Interviewer: The target is mycothiol acetyltransferase from Microbacteriaceae.

Target sequence: MPVTTDARPLRPLGAADAATPLIRRADPSEYAEIDRVVDAAYAHDYGASGGGDPMHRSAVRAERFDVWVATGADGGILGSVTTRRAGGEPLHEDFGDGDADLRLLAVAPGARRQGIGAALMRHAIRQAGADGFDAVALKTGPAMHGAHRLYETLGFDRAPENDGLWIGGERILDLLAYRYRL

Starting binder: MNPELKALADKLKELFRRYKENPDSKKIAAEIRESAIAFVRYYRTNSGFSDADKALRAEIHDDIYDYYLGEL

Folding the sequences together gives this model.
Amino acid sequence: MPVTTDARPLRPLGAADAATPLIRRADPSEYAEIDRVVDAAYAHDYGASGGGDPMHRSAVRAERFDVWVATGADGGILGSVTTRRAGGEPLHEDFGDGDADLRLLAVAPGARRQGIGAALMRHAIRQAGADGFDAVALKTGPAMHGAHRLYETLGFDRAPENDGLWIGGERILDLLAYRYRL
Amino acid sequence: MNPELKALADKLKELFRRYKENPDSKKIAAEIRESAIAFVRYYRTNSGFSDADKALRAEIHDDIYDYYLGEL
Repeated sequence: MPVTTDARPLRPLGAADAATPLIRRADPSEYAEIDRVVDAAYAHDYGASGGGDPMHRSAVRAERFDVWVATGADGGILGSVTTRRAGGEPLHEDFGDGDADLRLLAVAPGARRQGIGAALMRHAIRQAGADGFDAVALKTGPAMHGAHRLYETLGFDRAPENDGLWIGGERILDLLAYRYRL
Repeated sequence: MNPELKALADKLKELFRRYKENPDSKKIAAEIRESAIAFVRYYRTNSGFSDADKALRAEIHDDIYDYYLGEL
């Protein structure tokens, strides 16, 4: 049963301008805009200046992972999320073959409180189900309380066995793992 | 200040600077990965750190966090 934090029901397309964002895979021409949205969202929410790791660039991520965008009626990018592909490698080394993990859930600062984050997450859940995964999985910073509330409202549970960012078998950062069983 | 911790921290700071100048370098990204592991392991497996050492660790932890934040 799909549950969203957006209190408004979805409207059919074609009745008027749709209030629900269109969610689709990114086009390569959009990568620079996606990167600007992600950087702005993380700077706004967390004070970060953007990641230095090559995976922070959407062109790099799109080589191995699905980059999704939520677009408004004017085609502007309102948010993005990156998800594991069917049969592909995970985004996190410590998740298993049955986990459709994701990274970089970002919502443009000007598009906040319109349910865009929830819409992207619900899309990731539907896509993971269609792709035959057993769960959706993610990691989040301990101080990202708004994100924790979103995930818990959507039905994700804590997965403490997967806490941390693991690189080369070493726990590099203290992160909280969440999993939604399909 | 613990000189090994400082040496590991200085290596990471230099790698982050070089990465910003050449963000397409897979070699620099791999060196950052290895150096982050070395720094975290050293701090985890040793003791007797001064307040200055703890402040340095916190600064480096924030730099590592920022580097990987786009991958969370």

Designer: Every structure and binding outcome here is a computational prediction, not a measurement.

Interviewer: What does Y67L do in the binder's third helix?

Designer: Predicted binding is about unchanged, so the starting design remains the parent. Tyrosine lies against target G52 and D53, with backbone hydrogen bonds to both. Leucine keeps only the G52 contact, but new contacts elsewhere, including binder H61 with target D174, may compensate.

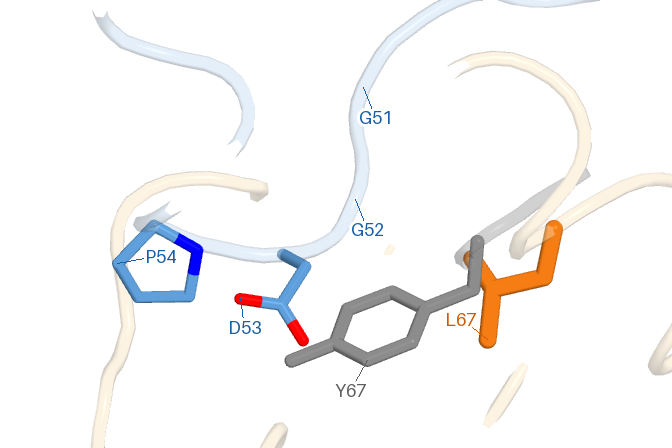
Y67L beside target G52 and D53, with the old side chain gray, the new one orange and target residues blue. Throughout, dashed lines are the polar contacts of just the one model drawn; the description keeps to bonds found in a majority of the models.

Interviewer: And E71G, in the binder's tail?

Designer: The predicted effect is large and positive, and this mutant becomes the parent. Glutamate forms a salt bridge with target R103 but also sits near the negative target D53. Glycine only grazes target R103 and L104. Removing the repulsion probably outweighs losing the bridge, though added flexibility could also help.

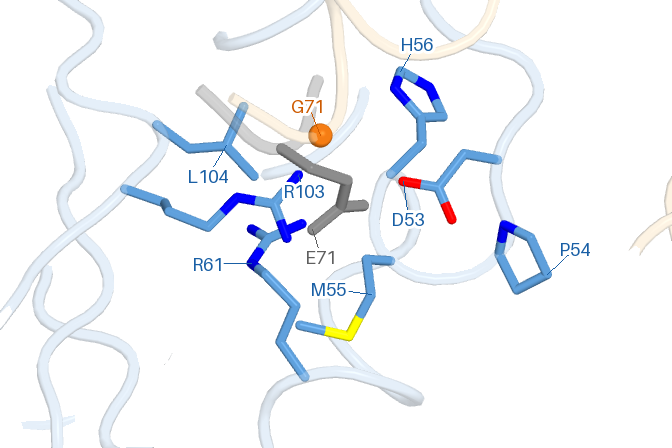
E71G near target D53, R103 and L104.

Interviewer: What about Y19Q together with L69V?

Designer: The pair is predicted to bind better, and both mutations carry forward. In the first helix, glutamine loses tyrosine's hydrogen bond to the target G52 backbone but rests against G52 and P54. In the tail, valine meets target L175, whereas leucine meets target Y42, A48 and M144. This mutant alone cannot apportion the credit.

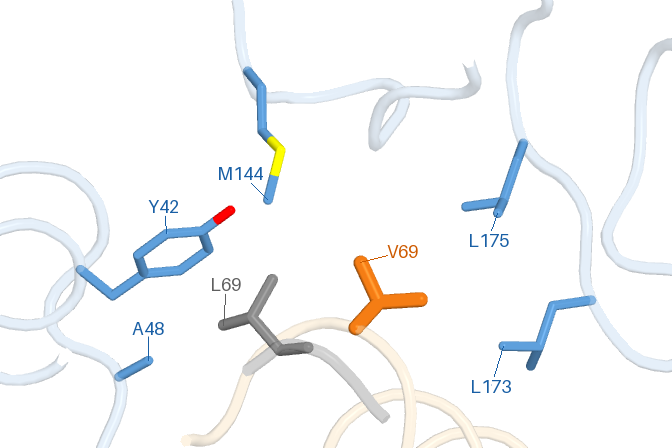
L69V among target Y42, A48, M144 and L175.

Interviewer: What happens with V69L alone?

Designer: It is predicted to bind worse, so valine stays. Leucine gives up the contact with target L175 and only brushes target Y42 and H56. That suggests the shorter, branched valine seats the tail better.

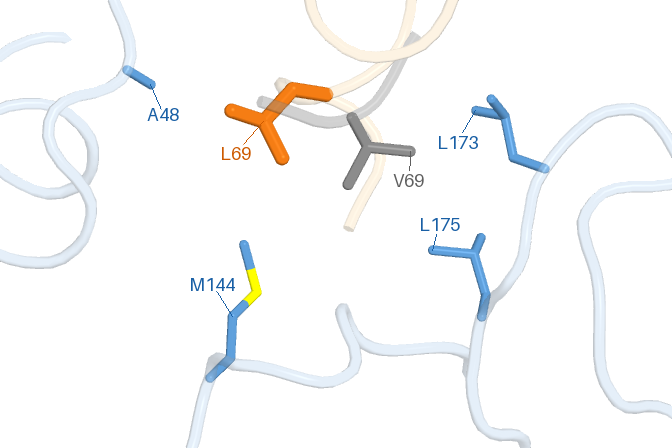
V69L with target A48, M144, L173 and L175.

Interviewer: How do K26Q and L72Y fare together?

Designer: The predicted effect is neutral, and neither is kept. Glutamine in the second helix loses lysine's salt bridge to target E63. The terminal tyrosine trades leucine's contacts with target D39 and G51 for H92, R103, L165 and L175. Gains and losses may cancel, or both may be minor.

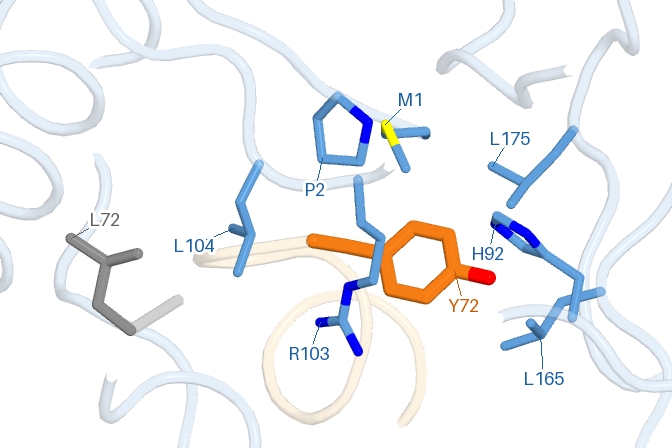
L72Y near target H92, R103, L165 and L175, with the old binder laid onto the new pose.

Interviewer: And K26R?

Designer: Predicted binding stays level, and the parent keeps lysine. Both positive side chains pair with target E63, so they appear interchangeable.

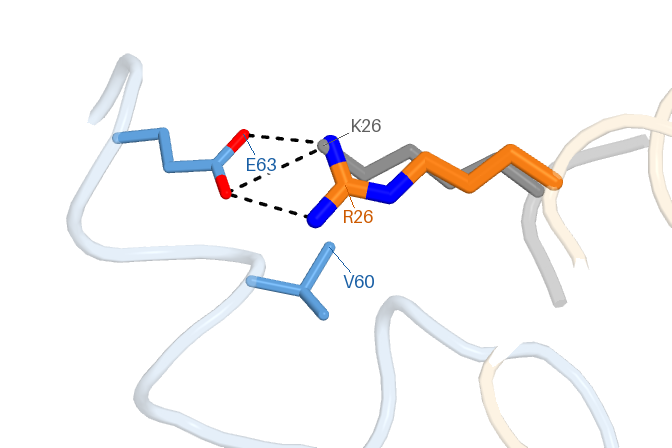
K26R beside target V60 and E63.

Interviewer: What does I64F do in the third helix?

Designer: The predicted effect is positive, making this the new parent. Isoleucine touches only target L173, while phenylalanine reaches I167 and I172 as well. The larger ring plausibly buries more of these hydrophobic strand residues. Binder Q19 and D24 also gain hydrogen bonds to the target G52 backbone.

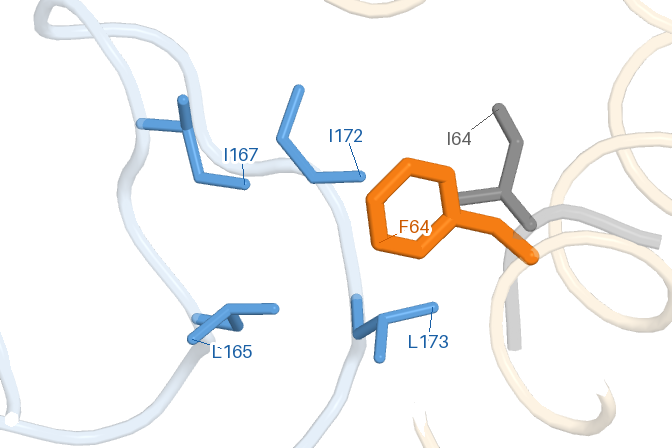
I64F against target I167, I172 and L173.

Interviewer: What about R41S with R44L, in the second helix?

Designer: This mutant is predicted to bind far worse and is dropped. Both arginines form salt bridges with target E170, which serine and leucine hardly reach. Losing that charge pairing is the likely cause, although the two mutations are not separated here.

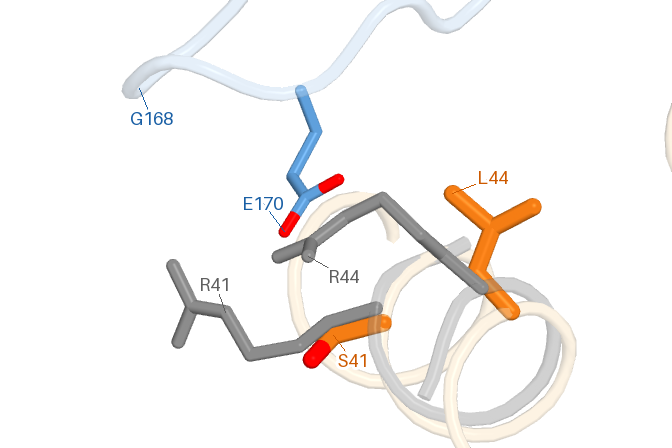
R41S and R44L near target G168 and E170.

Interviewer: And Y67F with Y68L, at the end of the third helix?

Designer: The predicted effect is strongly negative, so both tyrosines stay. Binder F67 still lies against target D53. Binder L68 keeps target L165 and L173, but loses tyrosine's packing and side-chain hydrogen bond with target R103. I suspect position 68, though either mutation could contribute.

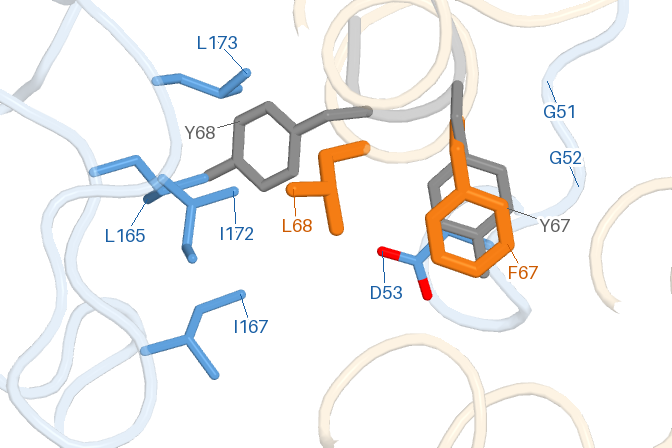
Y67F and Y68L with target G52, D53, L165 and L173.

Interviewer: How does H61V combined with Y68M compare?

Designer: It is predicted to bind much worse than the parent, which stands. In the third helix, histidine touches target L173 and D174 and hydrogen-bonds to the D174 backbone, while valine merely skims L173. Methionine keeps hydrophobic contacts but loses target R103. Both mutations remove polar links, and either loss could matter.

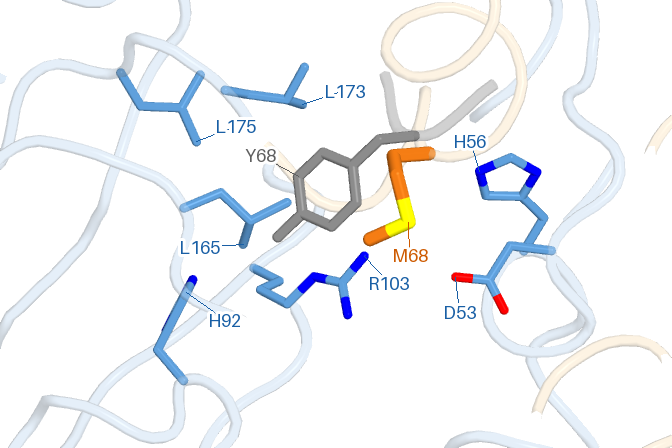
Y68M among target D53, H56, R103, L165 and L173.

Interviewer: What comes of R44K plus F64I?

Designer: The predicted effect is negative, and neither carries forward. Lysine preserves the salt bridge to target E170 and adds a hydrogen bond to the target R171 backbone. Isoleucine loses target I167 and I172. Given the earlier I64F result, the missing ring is the likelier cause.

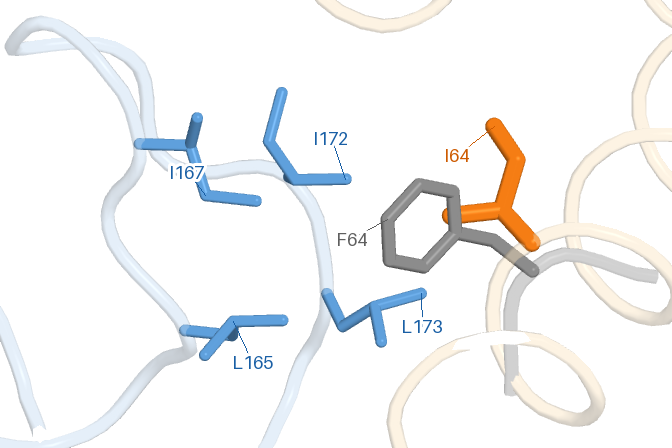
F64I beside target I167, I172 and L173.

Interviewer: And Q19I?

Designer: It is predicted to bind about equally well, so glutamine remains. Isoleucine still touches target G52 without the hydrogen bond to its backbone, suggesting that this bond is dispensable.

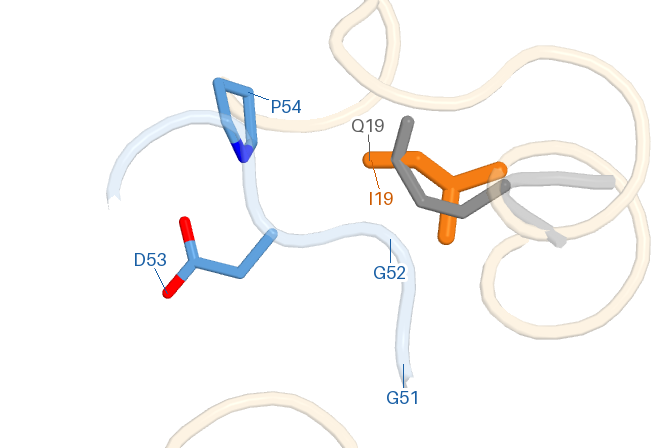
Q19I along target G51, G52, D53 and P54.

Interviewer: What does R33Y do in the second helix?

Designer: There is no clear predicted change, and arginine stays. Tyrosine keeps the contact with target I167 and adds a hydrogen bond to target D53. Meanwhile, binder Q19 and D24 lose their bonds to target G52, possibly offsetting the gain.

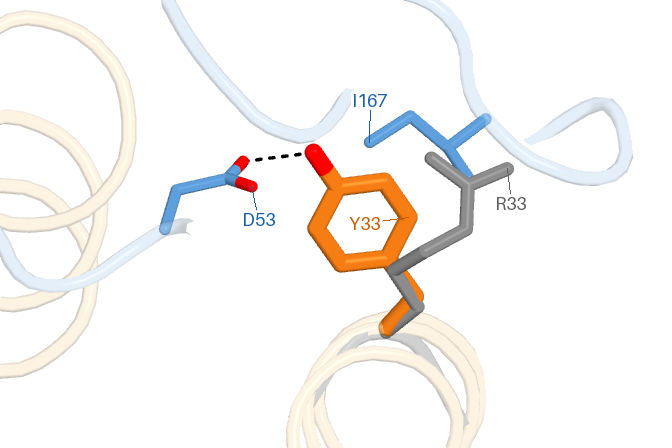
R33Y with target D53 and I167.

Interviewer: How about F64Y?

Designer: The predicted effect is neutral, leaving phenylalanine in place. Both rings cover target I167, I172 and L173, so the ring seems to matter and the hydroxyl to add little.

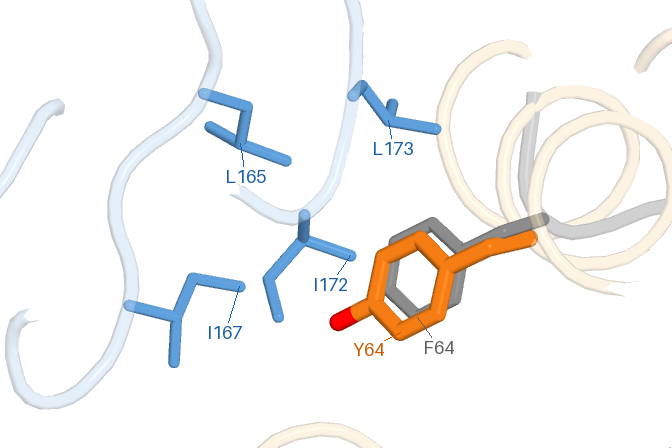
F64Y against target I167, I172 and L173.

Interviewer: And P23N, in the loop after the first helix?

Designer: Predicted binding is much the same, and the parent is unchanged. Proline only grazes target G52 and asparagine makes no lasting contact, which fits a peripheral position.

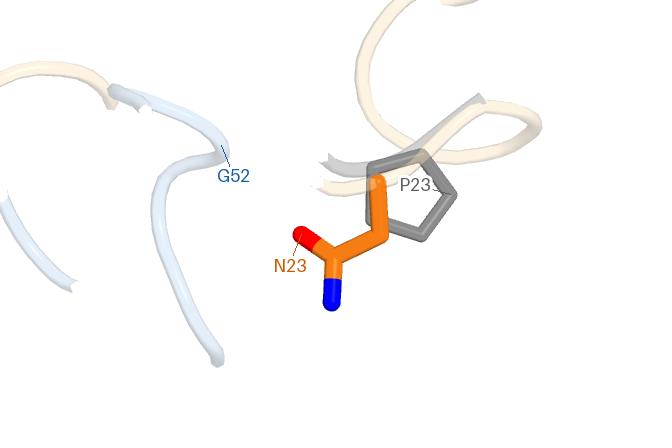
P23N near target G52.

Interviewer: What happens with V40K and Y68L?

Designer: The predicted effect is large and negative, so both are discarded. In the second helix, lysine keeps valine's contacts with target E170 and I172 and adds a hydrogen bond to the I172 backbone. Leucine loses tyrosine's bonds to target H56 and R103. Every mutant replacing binder Y68 is predicted to bind far worse, which implicates it, although it never changes alone.

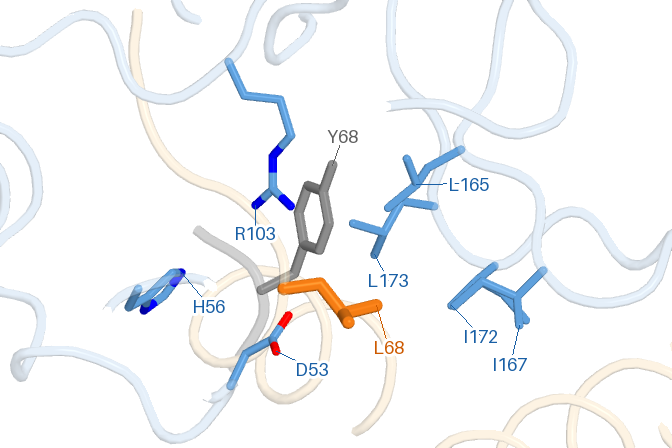
Y68L among target D53, H56, R103, L165 and L173.

Interviewer: What about R44W?

Designer: It is predicted to bind worse, so arginine is retained. The salt bridge to target E170 disappears, and tryptophan finds no stable partner. Bulk apparently cannot replace positive charge here, even with binder R41 still present.

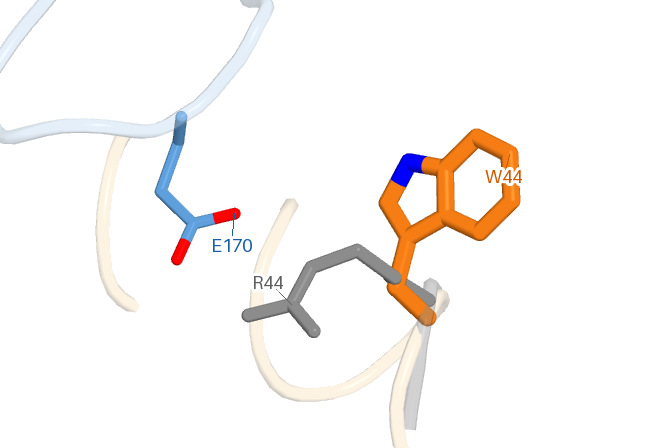
R44W beside target E170.

Interviewer: And Y65F, in the third helix?

Designer: Predicted binding holds steady, and the parent keeps tyrosine. Phenylalanine preserves contacts with target G141, L173 and L175 and adds M144, so the hydroxyl seems unnecessary on this largely nonpolar patch.

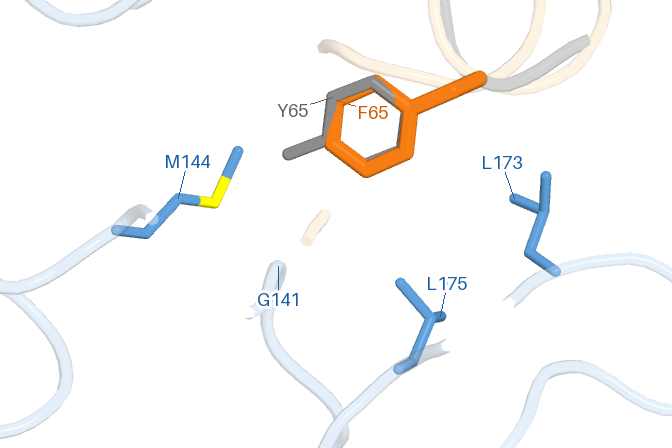
Y65F with target G141, M144, L173 and L175.

Interviewer: Which design ranks best overall?

Designer: The one carrying Y19Q, I64F, L69V and E71G. It is predicted to bind far better than the start, with a confidently modelled interface.

Its sequence: MNPELKALADKLKELFRRQKENPDSKKIAAEIRESAIAFVRYYRTNSGFSDADKALRAEIHDDFYDYYVGGL

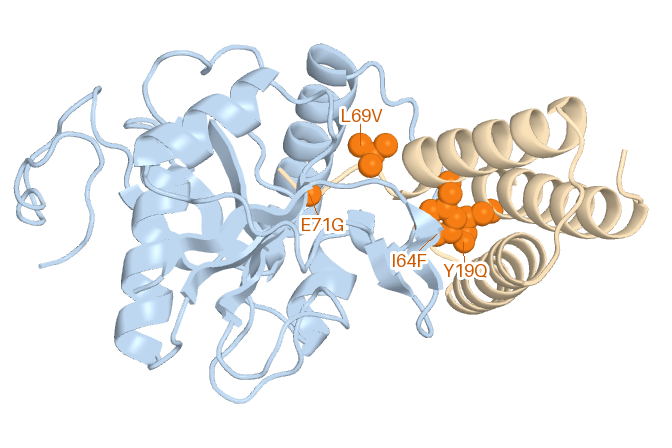
The whole final complex, with the target pale blue, the binder pale orange and side chains that differ from the start as orange spheres.

Interviewer: What does this target want from a binder?

Designer: The predictions favor an aromatic ring at binder position 64, over target I167, I172 and L173, and positive side chains at binder 44 and probably 41, facing target E170. In the tail, they favor valine over leucine at 69 and, most strongly, glycine over glutamate at 71, near target D53.

They also support keeping binder Y68 against target R103, and perhaps binder H61 against target D174, though that evidence comes from paired mutations. Binder position 65 accepts either tyrosine or phenylalanine, and 19, 23, 26, 33 and 67 tolerate their single substitutions. The changes to avoid, by these predictions, are placing an acidic side chain at 71, removing the positive charges facing target E170, and swapping the rings at 64 or 68 for aliphatic side chains.